The target is a DUF2493 domain-containing protein from Clostridia.

Target sequence: MRVAIIGSRSIEYDKLQKRAYELLCENIPANCTEIVSGGAMGVDRLAEIYARHNNLPTKIFLPEYDKYGKRAPIVRNDKIVEYSQYVLAFWDGSSHGTAYTVATCLKEGVPVKIISL

Starting nanobody sequence: QVQLVETGGGLVQPGGSLRLSCTASGFTVESSDMYWVRQAPGKGLEWLSEIYGFVDVASYADSVKGRFTISRDNAKNTLYLQMNSLQPDDTAVYFCAKAKEYSGGSWRDAAYWGQGTQVTVSS

The predicted pose of the binder on its target:
């Protein structure tokens, strides 16, 4: 199962990262075969750490600012949803980017679990 | 004014143990991705281990897995490398290094390096 990890950037600076990593470990499906990440800091970094520690391959979707300008993160997140079979969304309750991506999962029928921090 | 100072190197017999310390100033070890790297005589740099900021996860090169343990003491702002079952081919200068902040980062591009501490394993 290709599992995407998405989330708010607000968790990048403190002990919330330790708790977020613990929750990531607890919620990754046992049948995960590939970790999908947006290549950003915060939760994306935690996903890459998890993959490395567990010897899982990663697929990283970077924003293409030269092609899409300010829309690049949105386009990147749409590609993540299209590629992934399951999504873990780490959400601070206010991030518009995370909320948009969760809504896209619901629209496209991709299973998503929201993890509140 | 970031500074990294390695200590704890020395001469040890084969099968012996050493603990290296890396004391940091100008940044917080707890929040940083950090590395141990060594350079054996006449050879290039070899990545050994890394520890990730804020999380209790470490990674190791296959050559040292099971023998070496990276750890940190956040109160002392210090990184450690516990080295057990040392063999003559572990003889090297050992460096600690701090990753760049925005890097998904190759250890080769580390922002700051210590001066290194010599470890010699000899019978």
């Amino acid at each position: 199962m290709r599992v995407a990890i998405i989330g708010s950037r607000s968790i990048e600076y403190d002990k919330l990262q330790k708790r977020a990593y613990e929750l990531l470990c607890e919620n990754i499906p046992a049948n995960c075969t590939e970790i999908v990440s947006g290549g950003a800091m915060g939760v994306d970094r935690l996903a890459e750490i998890y993959a490395r520690h567990n010897n899982l391959p990663t697929k990283i979707f970077l924003p293409e600012y030269d092609k899409y300008g300010k829309r690049a993160p949105i386009v990147r997140n749409d590609k993540i949803v299209e590629y992934s079979q399951y999504v873990l969304a780490f959400w601070d309750g206010s991030s518009h980017g995370t909320a948009y991506t969760v809504a896209t999962c619901l629209k496209e029928g991709v299973p998503v679990k929201i993890i509140s921090l | 004014q970031v500074q990294l100072v390695e200590t704890g190197g020395g001469l040890v017999q084969p099968g012996g143990s050493l603990r290296l310390s890396c004391t940091a100033s100008g940044f917080t070890v707890e929040s940083s991705d950090m590395y141990w790297v060594r350079q054996a005589p006449g050879k290039g740099l070899e990545w050994l281990s890394e520890i990730y900021g804020f999380v209790d996860v470490a990674s190791y090169a296959d050559s040292v897995k099971g023998r070496f343990t990276i750890s940190r003491d956040n109160a002392k702002n210090t990184l450690y490398l516990q080295m057990n079952s040392l063999q003559p081919d572990d003889t090297a200068v050992y460096f600690c290094a701090k990753a760049k902040e925005y890097s998904g980062g190759s250890w080769r591009d580390a922002a700051y390096w210590g001066q290194g501490t010599q470890v010699t394993v000899s019978s």

All structures and changes in binding described here are computational predictions, and none has been checked by experiment.

The first design, D33->Q in CDR1 of the binder, scores below the starting sequence. D33 forms a salt bridge with target R45, whereas the glutamine variant cannot be placed on the target with confidence. Glutamine is longer and neutral, so the loss of a well-positioned negative charge is a likely cause. The starting sequence remains the parent sequence, the one on which further substitutions are made.

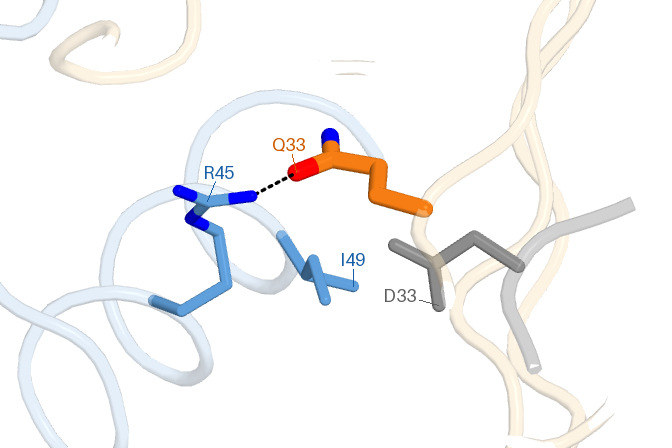
Binder D33->Q beside target R45 and I49, with the old side chain in gray, the new one in orange and target residues in blue. Only one of the repeated predictions is pictured each time, with dashes for its possible hydrogen bonds; some don't hold up in repeat predictions, and the text doesn't count them.

F54->Y/K100->S/E101->S leaves predicted binding essentially unchanged. In CDR2, F54 rests against target D14 and Q17, while tyrosine only grazes target Y13, Q17 and K18. Binder positions 100 and 101, in CDR3, make no persistent contact before or after, which may be why their charges are dispensable. The substitutions are not retained.

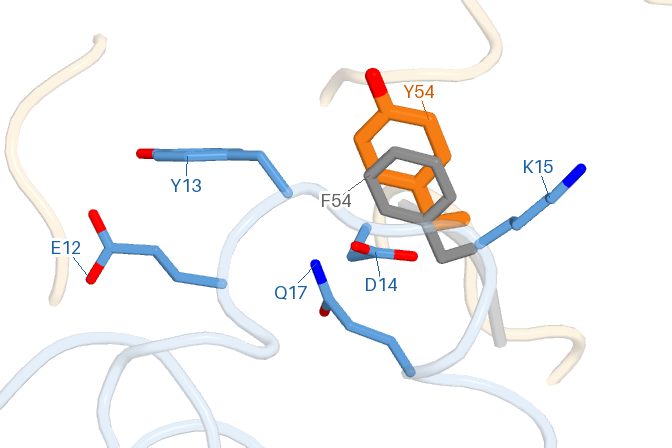
Binder F54->Y with target E12, Y13, D14, K15 and Q17.

E50->Y/D56->W/Y102->V is predicted to impair binding. In the parent sequence, binder E50 and D56 form salt bridges with target R52 and K18, respectively, and binder Y102 lies against target M41. The variant has no reliable binding mode. Exchanging two acids for bulky aromatic residues plausibly suits this basic surface poorly, but the effects of the three substitutions cannot be separated.

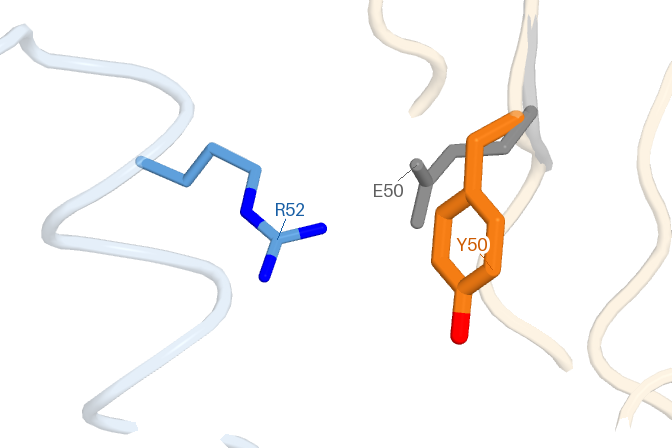
Binder E50->Y beside target R52, with the variant superimposed on the parent pose.

With S31->G/F54->G/K100->S, the design scores level with the parent sequence and is not carried forward. Binder positions 31 and 100 have no stable contact in either model. Glycine at 54 gives up the ring's packing against target D14 and Q17 and only brushes Q17 and K18. Elsewhere, binder S103 gains a hydrogen bond to target E48, and binder Y102 leaves target M41. Either these changes offset one another or the lost contacts contribute little.

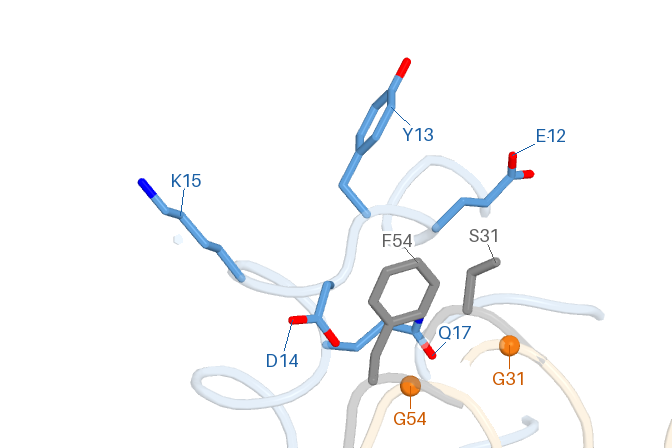
Binder F54->G and S31->G with target E12, Y13, D14, K15 and Q17.

Predicted binding is reduced by Y52->L in CDR2. The tyrosine both packs against target I49 and forms a hydrogen bond with target R52, and with leucine the position of the binder becomes uncertain. Leucine is hydrophobic but has neither the broad ring nor the hydroxyl, suggesting that nonpolar character alone is insufficient here.

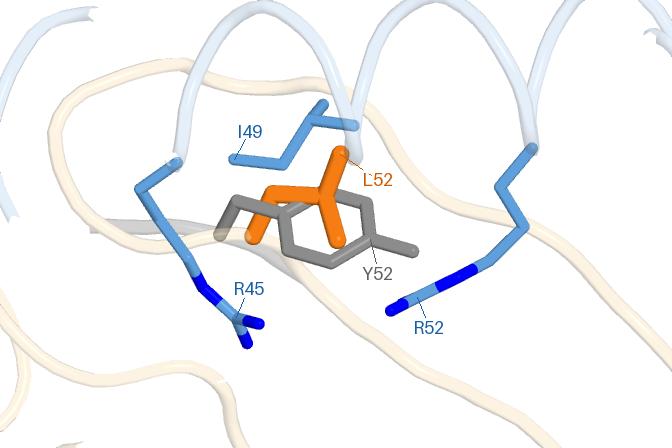
Binder Y52->L with target R45, I49 and R52.

The D56->F design scores below the parent sequence. Phenylalanine cannot reproduce the salt bridge from binder D56 to target K18, and no well-defined complex emerges. The missing charge, the added bulk or both may be responsible, as may also be true of tryptophan at this position in the earlier triple substitution.

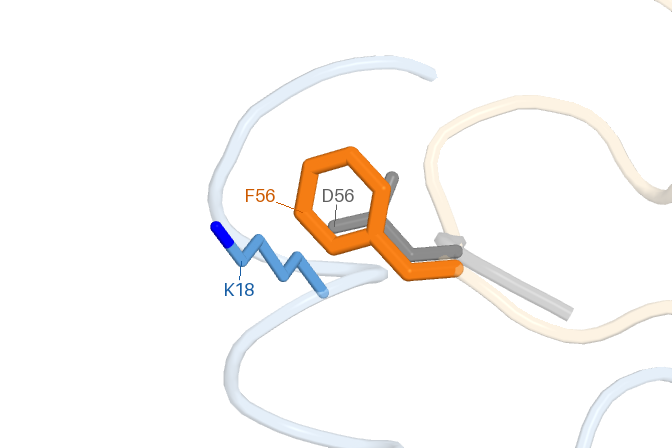
Binder D56->F beside target K18.

V57->N, also in CDR2, is predicted to impair binding. The valine sits against target Y21, I49 and H53, while the asparagine variant finds no dependable placement. The two side chains are similar in size, so the likely problem is that a polar amide must shed water to lie on a largely nonpolar patch.

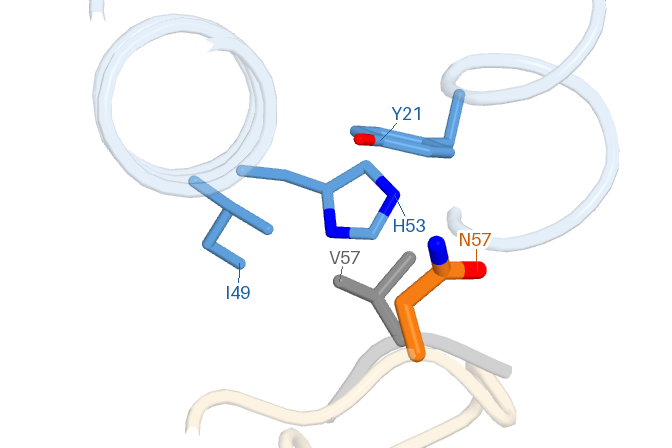
Binder V57->N with target Y21, I49 and H53, the variant superimposed on the parent pose.

With D33->T, predicted binding is reduced. The salt bridge to target R45 is no longer possible, and the modeled complex is unreliable. Threonine is much closer to aspartate in length than glutamine is, yet neither replaces it successfully, which points to the carboxylate as the important feature.

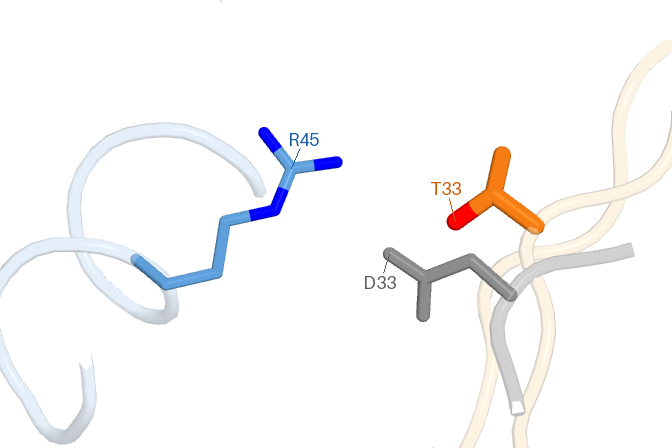
Binder D33->T beside target R45.

F54->Y alone scores about the same as the parent sequence, which is kept. Of the phenylalanine's partners, target D14 and Q17, the tyrosine retains Q17, and the neighboring binder V55 gains contact with target I49. Together with the earlier glycine variant, this suggests that position 54 tolerates very different side chains.

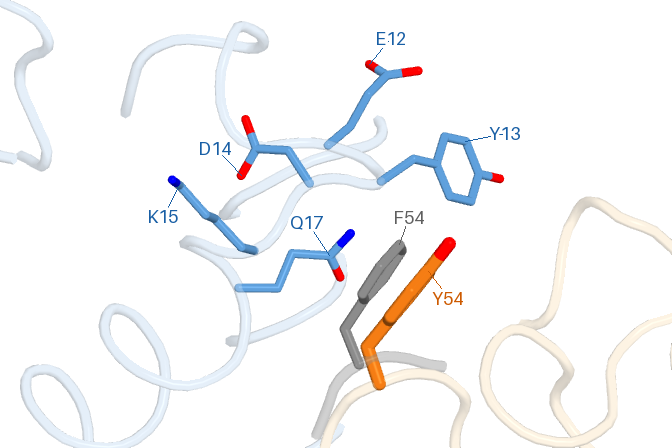
Binder F54->Y with target E12, Y13, D14, K15 and Q17.

The G53->W design, altered in CDR2, scores below the parent sequence. G53 forms a hydrogen bond to target R45 through its backbone, and the tryptophan variant has no convincing fit. Although tryptophan has the same backbone groups, its large side chain may crowd the target or disfavor the loop shape that presents them.

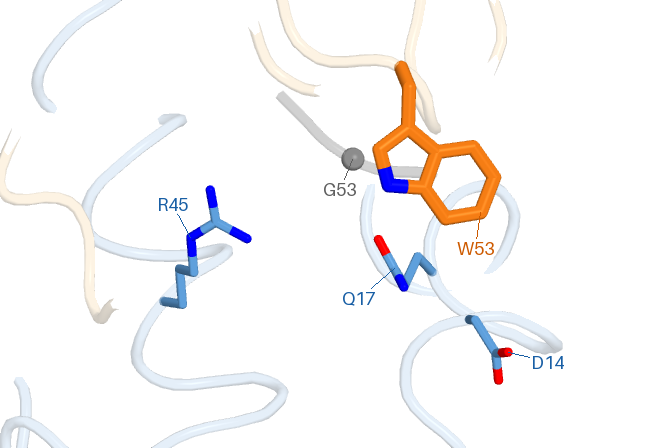
Binder G53->W with target D14, Q17 and R45.

D33->Q/V55->L/D56->Q is predicted to impair binding. It neutralizes the binder's partners for target R45 and K18 and enlarges V55, which lies against target Y21. The resulting model is too uncertain to assign contacts. Because D33->Q is unfavorable by itself, this design says little about the other two substitutions.

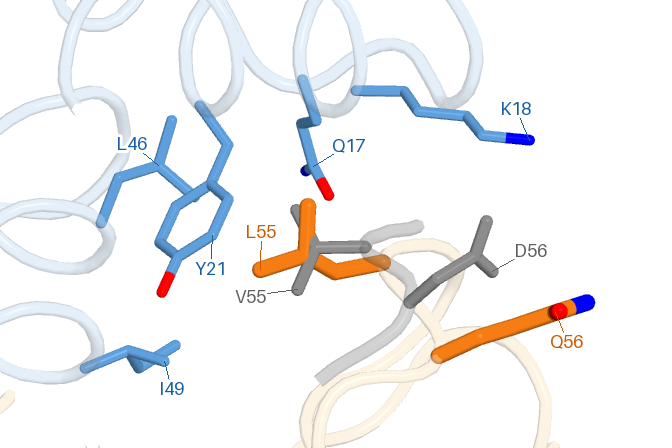
Binder V55->L and D56->Q with target Q17, K18, Y21, L46 and I49.

For F54->A/D56->I/A58->Q, all in CDR2, predicted binding is reduced. The design removes the ring next to target D14 and Q17 and the acid paired with target K18, and lengthens a residue that lightly touches target H53. No trustworthy arrangement of the complex results. Earlier designs make position 56 the most plausible cause, although it is not isolated here.

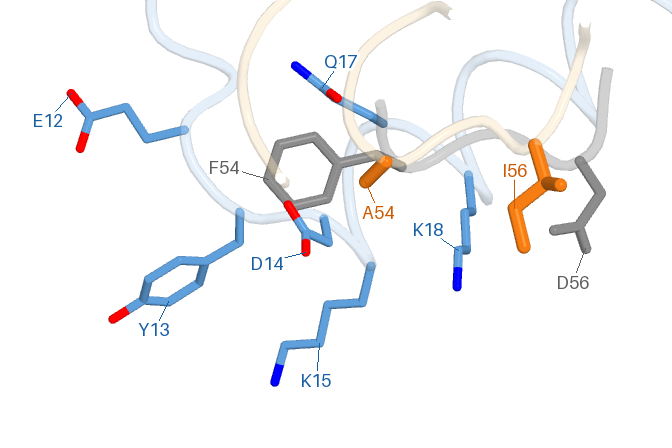
Binder F54->A and D56->I with target E12, Y13, D14, K15, Q17 and K18.

F54->G/V55->L/Y102->N scores above the parent sequence. Where binder V55 contacts target Y21, leucine extends across target Q17, K18, Y21 and I49. Binder G54 only skims target Q17 and K18, and binder N102 gives up the tyrosine's contact with target M41 without finding another. Fuller packing by leucine is a reasonable explanation, and D33 and D56 are intact here, unlike in the earlier design containing V55->L. No variant tests that substitution alone, however, so the gain belongs to the combination. All three are carried into the new parent sequence.

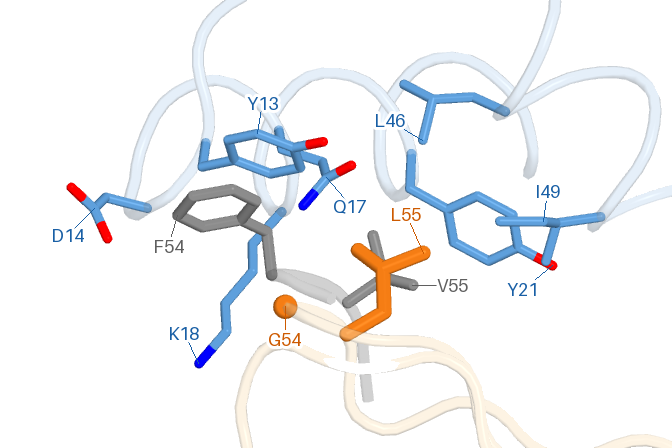
Binder V55->L and F54->G with target Y13, D14, Q17, K18, Y21, L46 and I49.

Adding E30->Y in CDR1 leaves predicted binding about the same. The glutamate has no lasting contact with the target, and the tyrosine makes only glancing contact with target K18. An aromatic ring at this peripheral position probably buries too little surface to matter, and E30 is kept.

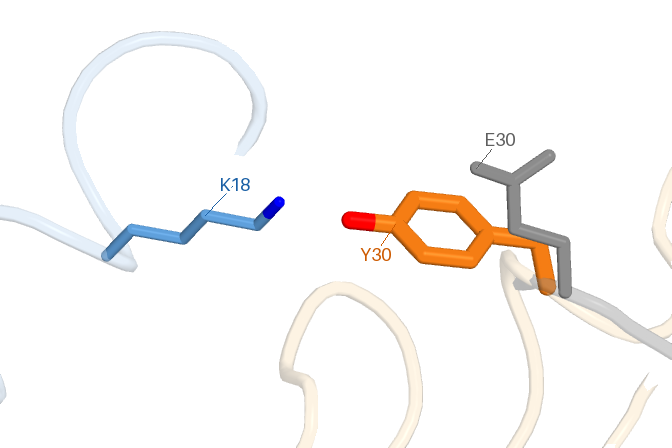
Binder E30->Y beside target K18.

G104->V in CDR3 is predicted to improve binding greatly. Glycine makes no consistent contact, whereas valine packs against target E48, I49 and R52 on a helix. Binder E50 also gains packing against target R52, its salt-bridge partner. The branched side chain probably fills unused space, covering the target's isoleucine and the aliphatic parts of its charged neighbors, and it may also stiffen the loop. This design becomes the parent sequence.

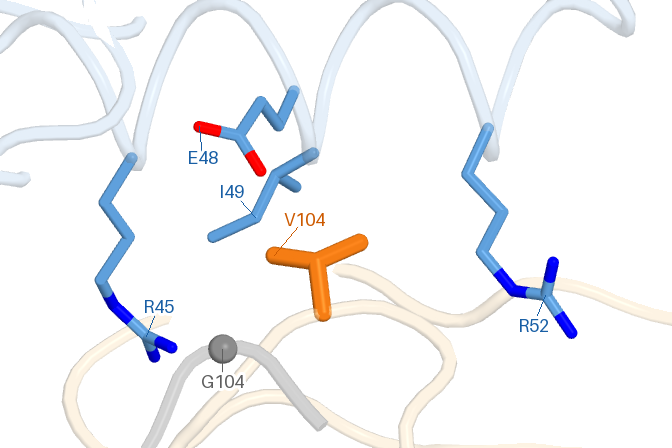
Binder G104->V with target R45, E48, I49 and R52, the earlier binder superimposed on the variant's pose.

The L55->T design scores far below the parent sequence, so leucine stays. Binder L55 spans target Q17, K18, Y21 and I49, and with threonine the binder has no clear position on the target. Shorter and more polar, threonine probably cannot cover this patch. The shorter reach of valine in the starting sequence fits the same interpretation.

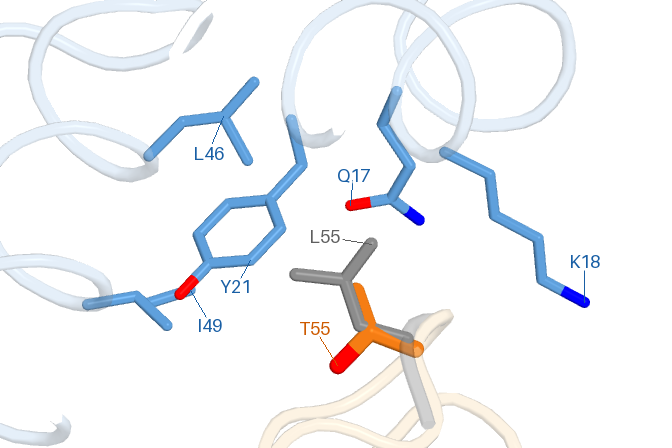
Binder L55->T with target Q17, K18, Y21, L46 and I49, the variant superimposed on the parent pose.

The best design overall is F54->G/V55->L/Y102->N/G104->V. It scores far above the starting sequence, and its interface is predicted with moderate confidence.

Final nanobody sequence: QVQLVETGGGLVQPGGSLRLSCTASGFTVESSDMYWVRQAPGKGLEWLSEIYGGLDVASYADSVKGRFTISRDNAKNTLYLQMNSLQPDDTAVYFCAKAKENSVGSWRDAAYWGQGTQVTVSS

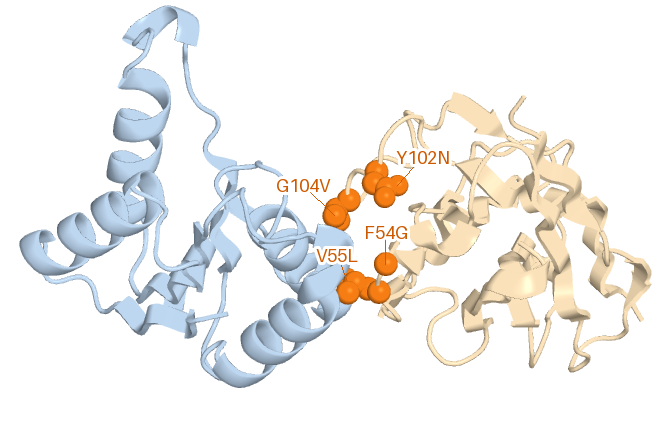
The whole final complex, with the target in pale blue, the binder in pale orange and side chains that differ from the start as orange spheres.

The predictions favor a binder that covers the helical surface around target Y21 and I49 with nonpolar side chains and meets the surrounding basic residues with acids. On the binder, the preferred packing residues are leucine at 55, valine at 57 and 104, and tyrosine at 52. Binder D33 pairs with target R45, which also forms a hydrogen bond with the backbone of binder G53. Binder E50 pairs with target R52, although it is never varied alone. Aspartate is also favored at 56, with the caveat that its initial salt bridge to target K18 is not among the final contacts. In the final model, framework W47 and binder S59 rest against target R52, and binder A58 and S59 form hydrogen bonds with target H53, but their individual contributions are untested.

Binder positions 30, 31, 54 and 100 to 102 appear to have more latitude. The predictions disfavor neutral replacements for the acids at 33 and 56, a bulky residue in place of G53, leucine in place of Y52, and small polar side chains at 55 or 57.